# Minibinder design against a Micromonospora STAS domain protein

The target was a STAS domain-containing protein from an unclassified Micromonospora.

Target sequence: MEERSDRIDVQVSVGDQAVQVRVAGEVDIATVAVFRSALWSAPARPVVQLELSGLRLLSAAGVRALLAAHLRVRGRGGELVVVDPTPVVARVLRATGLHRVMPILEPARVVEAARRAAPADLAVPVRRPPAAPGDLVLAA

Starting binder sequence: NIIAAYEDGFFDALPFDEDGDDFVFYDLSPEDRAVARRLLREFEREEARLSPSETDERAEVRYLIRILRRILRR

Predicted structure:
Amino acid sequence: MEERSDRIDVQVSVGDQAVQVRVAGEVDIATVAVFRSALWSAPARPVVQLELSGLRLLSAAGVRALLAAHLRVRGRGGELVVVDPTPVVARVLRATGLHRVMPILEPARVVEAARRAAPADLAVPVRRPPAAPGDLVLAA
Amino acid sequence: NIIAAYEDGFFDALPFDEDGDDFVFYDLSPEDRAVARRLLREFEREEARLSPSETDERAEVRYLIRILRRILRR
Repeated sequence: MEERSDRIDVQVSVGDQAVQVRVAGEVDIATVAVFRSALWSAPARPVVQLELSGLRLLSAAGVRALLAAHLRVRGRGGELVVVDPTPVVARVLRATGLHRVMPILEPARVVEAARRAAPADLAVPVRRPPAAPGDLVLAA
Repeated sequence: NIIAAYEDGFFDALPFDEDGDDFVFYDLSPEDRAVARRLLREFEREEARLSPSETDERAEVRYLIRILRRILRR
């Protein structure tokens, strides 16, 4: 599933254990409907990976949609994980405290966590033991 | 920590429950505080716009307002 406008691009990849939602561009009042629609239409999976390496802006509307998505995913028994947020977006997550509510993975930490967590299976880099919100560190 | 490591049993979406204060005392840079202040104003406006029937949306906004007020109060 792919949703797009001039300022936002969302790509959804569905696997058996995880859904990856990749968002690029800007999430604000004008584009948040696209962002929300992609997250809400994604099938339920144990892990929802929200890949934000291409996201340059996350406004208040985007923050609310992200929180809502987190709560929805948790209510369905899953876990929403943010992957590789840009510095601007990471600041927004830090300023709102969301970085302590949902796991945030950096590219290097994703590889390291997968090595520690997945014995023979690296299909999903999300890892439960770093699953502690504060344990999304690369140095652990 | 042990609470944070309970990956599958974690049901609490509020990272700074009233007995855990370390989350609220995260020092914010001046730039981070400016972002937090702007977002608080935007969420307060959104709370005023939401209808009573939008129960989930109101809870989301009220949670964010509570976090931001606590972060900014220190």

All structures and binding outcomes here came from computation, and none was measured.

## Step 1: Phe11 to Ala, Glu60 to Ala

The binder's Phe11, in a loop, had no stable target contact, while Glu60 in helix 3 lay against the target's Arg64 and Ala68 and formed a salt bridge with that arginine. Replacing both with alanine was predicted to diminish binding. No reliable pose emerged. Losing the charge pair may have mattered, though neither swap was tested alone.

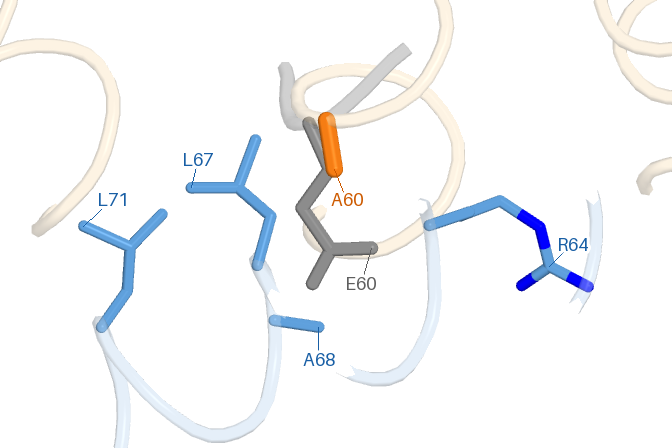
Binder Glu60 to Ala near target Arg64, Leu67, Ala68 and Leu71, with the old side chain gray, the new one orange and target residues blue. These views use one predicted model apiece and draw its polar contacts as dashes; the discussion ignores those that don't recur across predictions.

## Step 2: Leu39 to Met, Leu68 to Tyr

Leu39 in binder helix 2 rested on the target's Ala60, and Leu68 in helix 3 on the target's Thr96. Predicted affinity fell with these swaps, and the binder could not be placed with confidence. Flexible methionine or bulky tyrosine may have fitted these small residues less well than leucine.

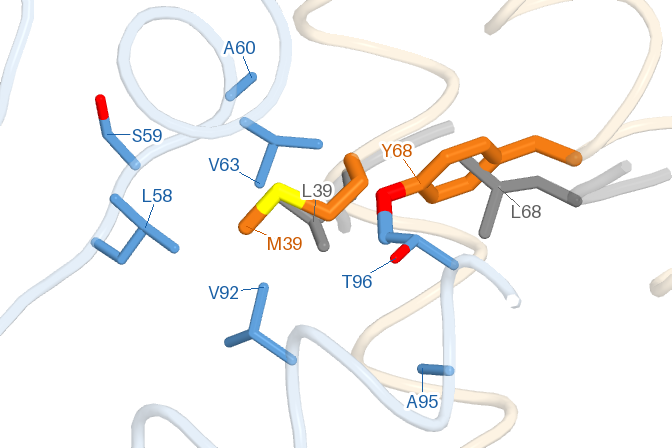
Binder Leu39 to Met and Leu68 to Tyr, near target Ala60, Val63, Val92 and Thr96.

## Step 3: Ala4 to Leu

Ala4, in binder helix 1, made no consistent contact with the target. Leucine there left predicted affinity about the same, so the starting design remained the template, the running best on which swaps were made. The pose shifted, but the larger side chain found no steady partner either.

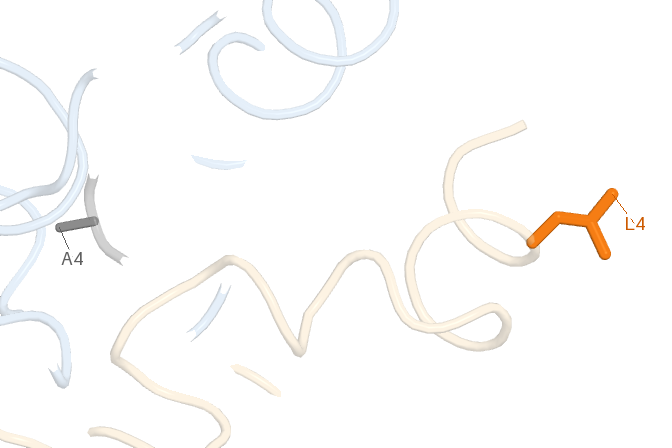
Binder Ala4 to Leu, with no target residue near enough to show.

## Step 4: Phe23 to Ala, Glu46 to Ser

The binder's loop residue Phe23 grazed the target's Arg100, and Glu46 in helix 2 lay against the target's Arg64 in a salt bridge. Shrinking both was predicted to destabilize the complex. The pose was uncertain. Short, neutral serine cannot form that bridge, a plausible cost that could not be separated from losing the ring.

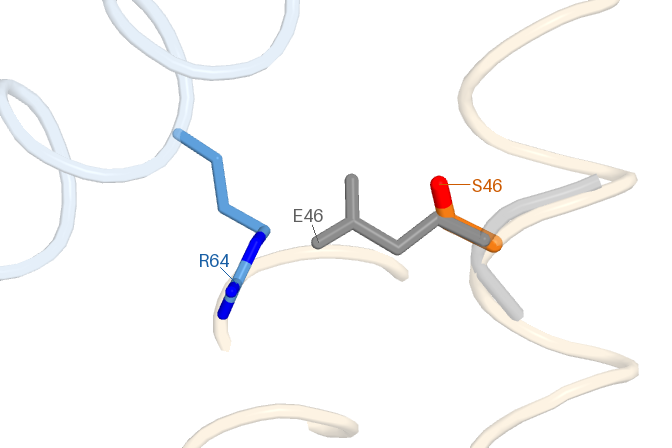
Binder Glu46 to Ser beside target Arg64, overlaid on the template's pose.

## Step 5: Phe23 to Thr, Leu64 to Glu

Binder Phe23 only brushed the target's Arg100, whereas Leu64 in helix 3 nestled among the target's Val63, Arg64 and Leu67. With threonine and glutamate in their places, predicted affinity decreased. There was no dependable pose to inspect. Burying a charge in a largely nonpolar patch was a likely penalty, although the threonine may have contributed.

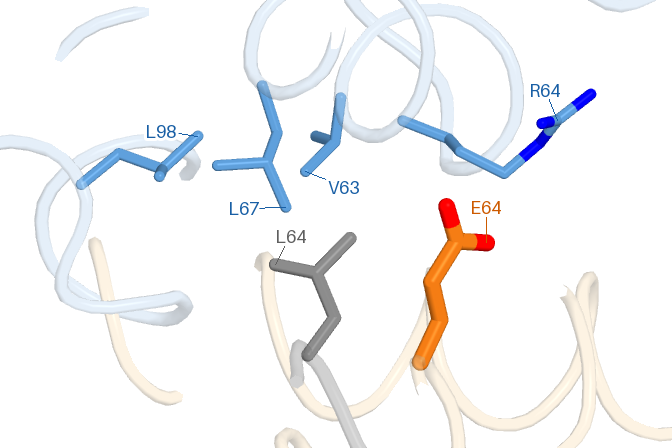
Binder Leu64 to Glu among target Val63, Arg64, Leu67 and Leu98, overlaid on the template's pose.

## Step 6: Phe43 to Met, Glu60 to Asp

Phe43 in binder helix 2 covered the target's Ala60 and Val63, and binder Glu60 met the target's Arg64 and Ala68. Though chemically conservative, the swaps were predicted to diminish binding. No trustworthy pose was found. Methionine lacks the ring's broad face and aspartate has less reach, so either could have loosened the fit.

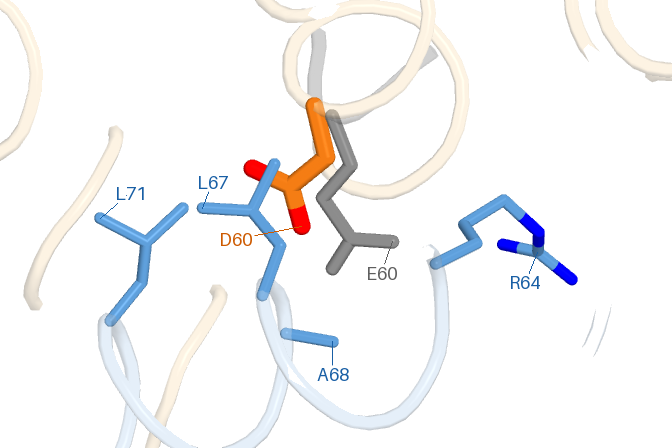
Binder Glu60 to Asp near target Arg64, Leu67 and Ala68, overlaid on the template's pose.

## Step 7: Phe23 to Met, Ala36 to Leu

Both binder residues made only glancing contact, Phe23 with the target's Arg100 and Ala36, in helix 2, with the target's Ala95. Predicted affinity fell, and the binder's placement became uncertain. Leucine may have crowded the space beside Ala95, but the contacts could not settle which swap was responsible.

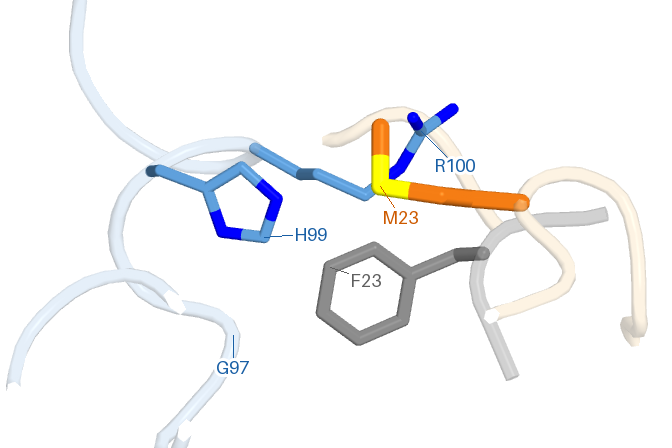
Binder Phe23 to Met near target Gly97, His99 and Arg100, overlaid on the template's pose.

## Step 8: Asp12 to Pro, Val24 to Pro

Neither of these binder loop residues touched the target consistently. Two prolines were predicted to boost binding, and this design became the template. In the shifted pose, Pro24 sat against the target's Arg100, while Pro12 had no steady contact. Proline restricts backbone motion, so one or both may have held the loop in a favorable shape.

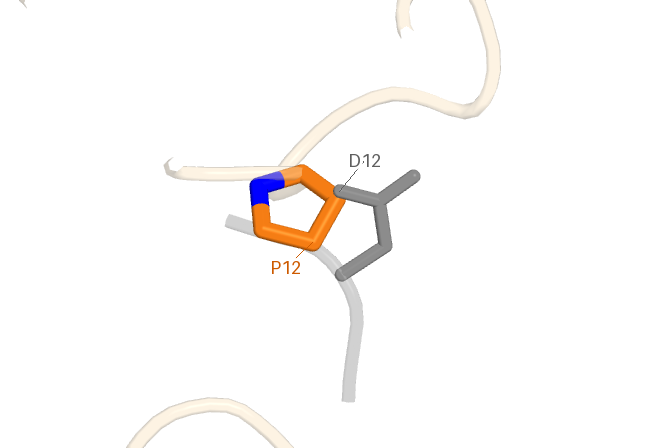
Binder Asp12 to Pro, with no target residue near enough to show.

## Step 9: Leu14 to Ile, Pro24 to Val

In the binder's loop, Leu14 skimmed the target's Arg100 and Pro24 leaned on it. Introducing isoleucine and restoring valine was predicted to destabilize the complex. No convincing pose remained. This fitted a useful role for Pro24, though isoleucine's branching near the backbone could also have disturbed the loop.

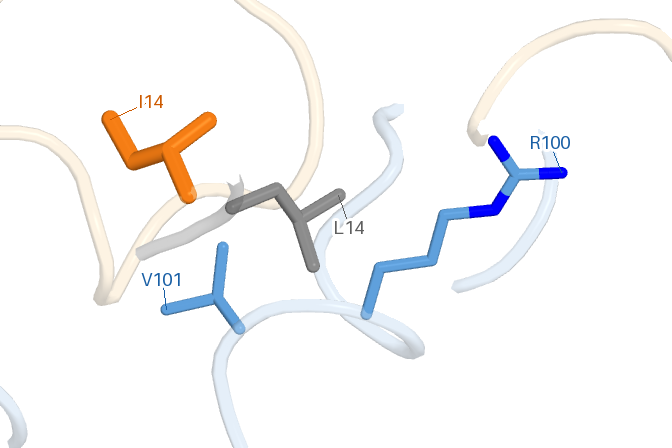
Binder Leu14 to Ile near target Arg100 and Val101, overlaid on the template's pose.

## Step 10: Ala13 to Asn

The binder's loop residue Ala13 lightly touched the target's Arg100. Predicted affinity held roughly level with asparagine, and the swap was not kept. Asn13 had no lasting contact, while the pose moved and brought binder Tyr26 onto the target's His99 and Arg100 without a net benefit.

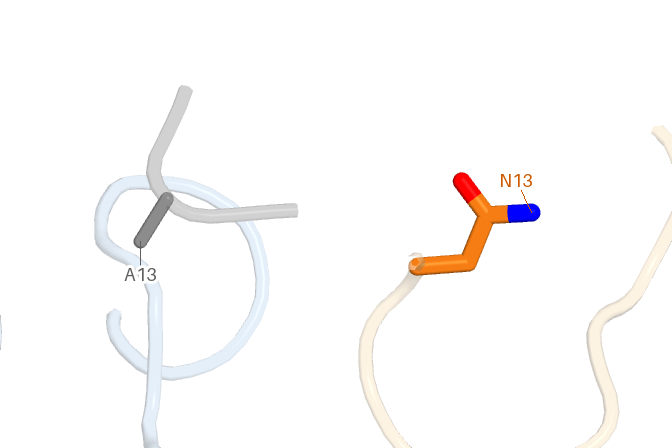
Binder Ala13 to Asn, with no target residue near enough to show.

## Step 11: Pro24 to Asn, Glu31 to Asp

Binder Pro24 rested on the target's Arg100, and Glu31 in helix 2 on the target's Arg91. Predicted affinity decreased after these swaps. The pose shifted, with Asp31 forming a salt bridge to Arg91 and Asn24 only grazing Arg100. The new charge pair may have been too little to offset a looser loop.

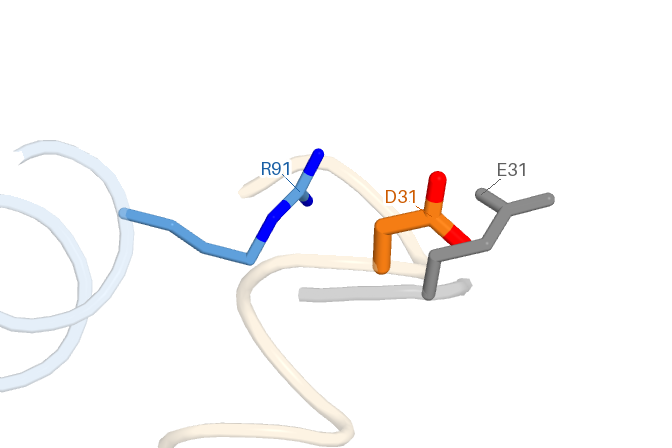
Binder Glu31 to Asp beside target Arg91, with the old binder overlaid on the new pose.

## Step 12: Phe23 to Leu

In the current template, binder Phe23 lay against the target's Arg100. Leucine was predicted to leave binding essentially unchanged and was not adopted. The pose moved and Leu23 made no steady contact, suggesting that the ring's contact was dispensable in this template.

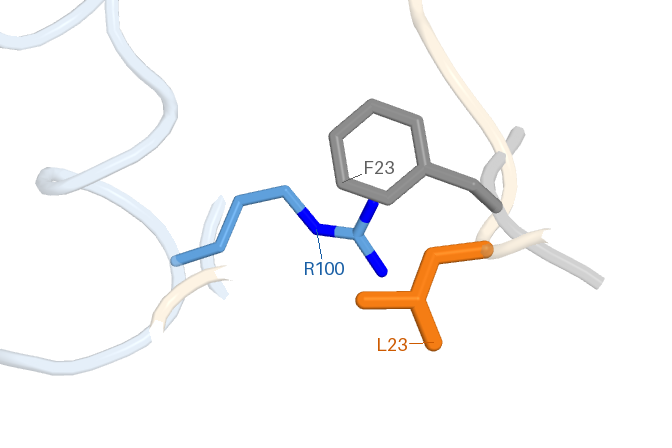
Binder Phe23 to Leu near target Arg100.

## Step 13: Tyr26 to Asn

Tyr26, in the binder's loop, made marginal contact with the target's Arg100. With asparagine, predicted affinity rose sharply, giving a new template. Asn26 itself had no stable contact, but the pose shifted so that binder Pro15 met the target's Gly97 and binder Phe25 met Gly97 and His99. Removing the bulky ring probably let these neighbors settle against the target, where glycine's lack of a side chain allows close approach.

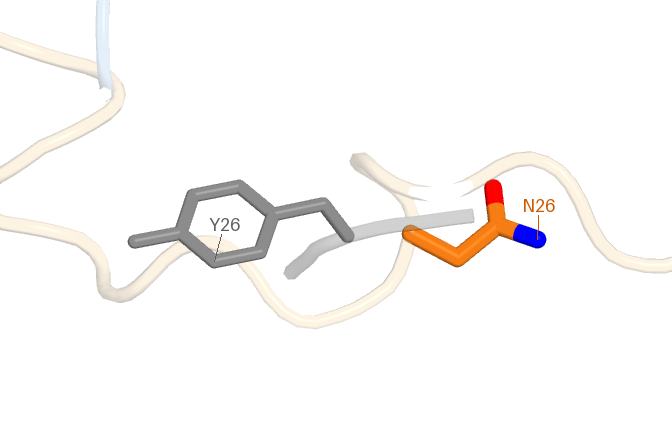
Binder Tyr26 to Asn, with no target residue near enough to show.

## Step 14: Glu31 to Ile

Binder Glu31 lay along the target's Arg91. Isoleucine made little difference to predicted affinity, and the template stood. Ile31 kept that contact, and in the shifted pose binder Phe10 gained a backbone hydrogen bond to the target's Arg74. Position 31 apparently did not need a charge, perhaps because arginine also offers a nonpolar stem to rest on.

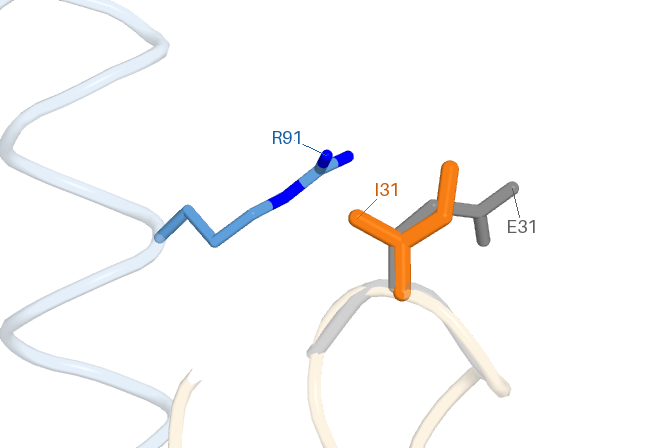
Binder Glu31 to Ile beside target Arg91.

## Step 15: Ala4 to Gly, Glu46 to Asp

Binder Ala4 had no steady target contact, while Glu46 pressed against the target's Arg64 and paired with its charge. Together the swaps were predicted to stabilize the complex, and both entered the template. Gly4 stayed out of contact, and Asp46 preserved the packing and salt bridge. As the pose shifted, binder Phe43 gained contact with Arg64, while binder Glu57 and Glu60 stopped packing against it, as did binder Asp32 against the target's Arg91. The shorter acid may have repositioned Arg64 favorably, but a contribution from glycine could not be excluded.

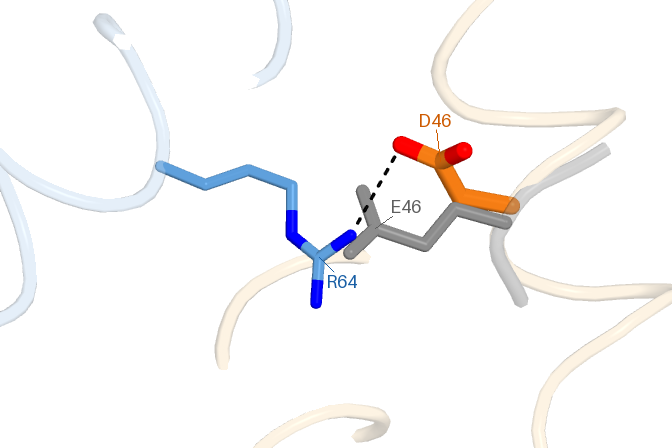
Binder Glu46 to Asp beside target Arg64.

## Step 16: Ala36 to Arg, Phe43 to Leu

Binder Ala36 just reached the target's Ala95, and Phe43 spanned the target's Ala60, Val63 and Arg64. These swaps were predicted to diminish binding greatly. Arg36 lay on Ala95 and hydrogen-bonded to its backbone, while Leu43 kept Ala60 and Arg64 but lost Val63.

The pose also changed. Binder Ile2 reached the target's Ala68 and Leu71, and binder Phe23 reached Arg100. However, binder Pro15 lost its backbone hydrogen bond to Arg100, Phe25 left that arginine, and Glu60 left the target's Leu67. Either added bulk at 36 or reduced bulk at 43 could have unseated the binder.

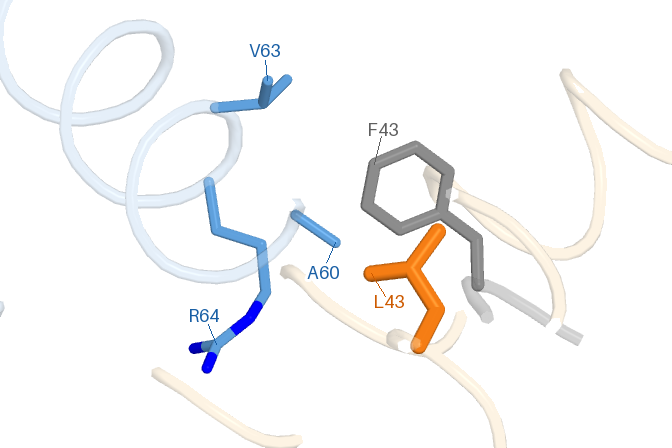
Binder Phe43 to Leu near target Ala60, Val63 and Arg64.

## Step 17: Glu31 to Lys, Asp32 to Pro

In binder helix 2, Glu31 touched the target's Arg91, and Asp32 formed salt bridges with both Arg91 and Arg94, also resting on the latter. Predicted affinity fell steeply, and no credible pose was obtained. The swaps removed the acid that paired with two arginines and put a positive charge beside them, while proline may also have distorted the helix.

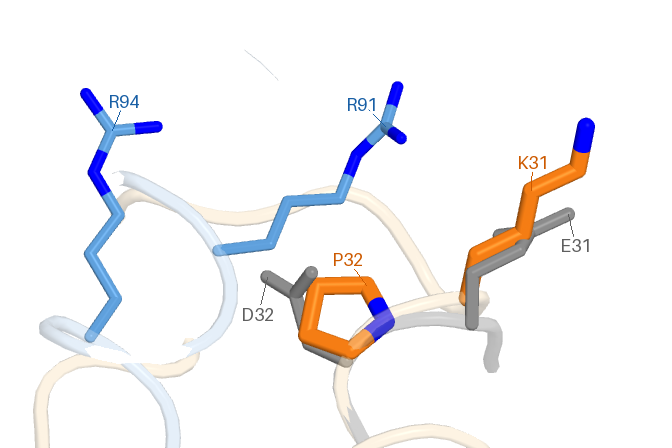
Binder Glu31 to Lys and Asp32 to Pro near target Arg91 and Arg94.

## Step 18: Phe25 to Leu

The binder's loop residue Phe25 lay across the target's Gly97, His99 and Arg100. Leucine was predicted to destabilize the complex severely. Leu25 held no steady contact, and binder Asp32 regaining its packing on the target's Arg91 did not compensate. This single swap suggested that the flat aromatic ring covered a surface that leucine could not.

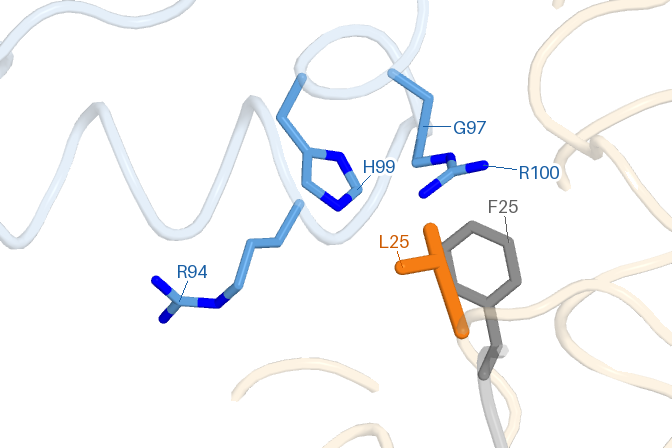
Binder Phe25 to Leu near target Arg94, Gly97, His99 and Arg100.

## The best design and what the target favors

The best design came from step 15 and carried Ala4 to Gly, Asp12 to Pro, Val24 to Pro, Tyr26 to Asn and Glu46 to Asp. Its predicted affinity was far above that of the start, and its interface was modelled with confidence.

Final binder sequence: NIIGAYEDGFFPALPFDEDGDDFPFNDLSPEDRAVARRLLREFERDEARLSPSETDERAEVRYLIRILRRILRR

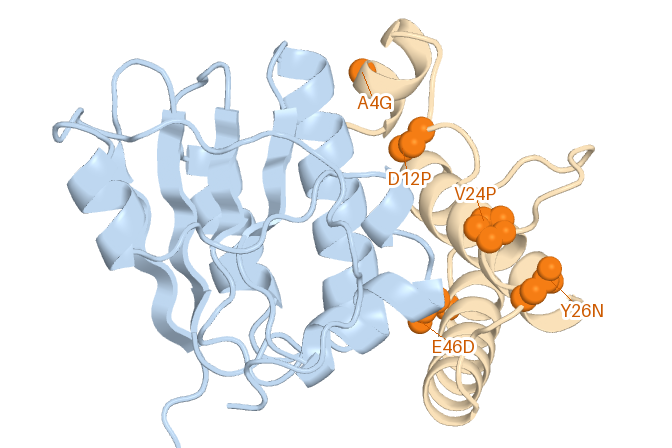
The final complex, with the target pale blue, the binder pale orange and side chains that differ from the start as orange spheres.

The predictions favored a binder loop fitted closely to the target's Gly97, His99 and Arg100. The clearest evidence, from single swaps, supported aromatic phenylalanine at binder position 25 and small, polar asparagine over tyrosine at 26. Binder Pro15 and Pro24 also met Arg100, while Phe11 and Pro12 covered the target's Leu71.

On the helices, the predictions favored acids facing the target's arginines, with binder Asp32 at Arg91 and Arg94 and binder Asp46 at Arg64. Between them lay nonpolar packing: binder Val35 on the target's Val92 and Ala95, Leu39 and Phe43 on its Ala60, Leu64 on its Val63 and Leu67, and Leu68 on its Thr96. Binder positions 4, 13, 23 and 31 each tolerated a single substitution.

The predictions argued against replacing binder Phe25 with leucine. Less certainly, since these swaps came in pairs, they disfavored removing the acids at binder positions 32 and 46, shortening Glu60, replacing Pro24 or Phe43, enlarging Ala36, and placing a charge at 64 or lysine at 31.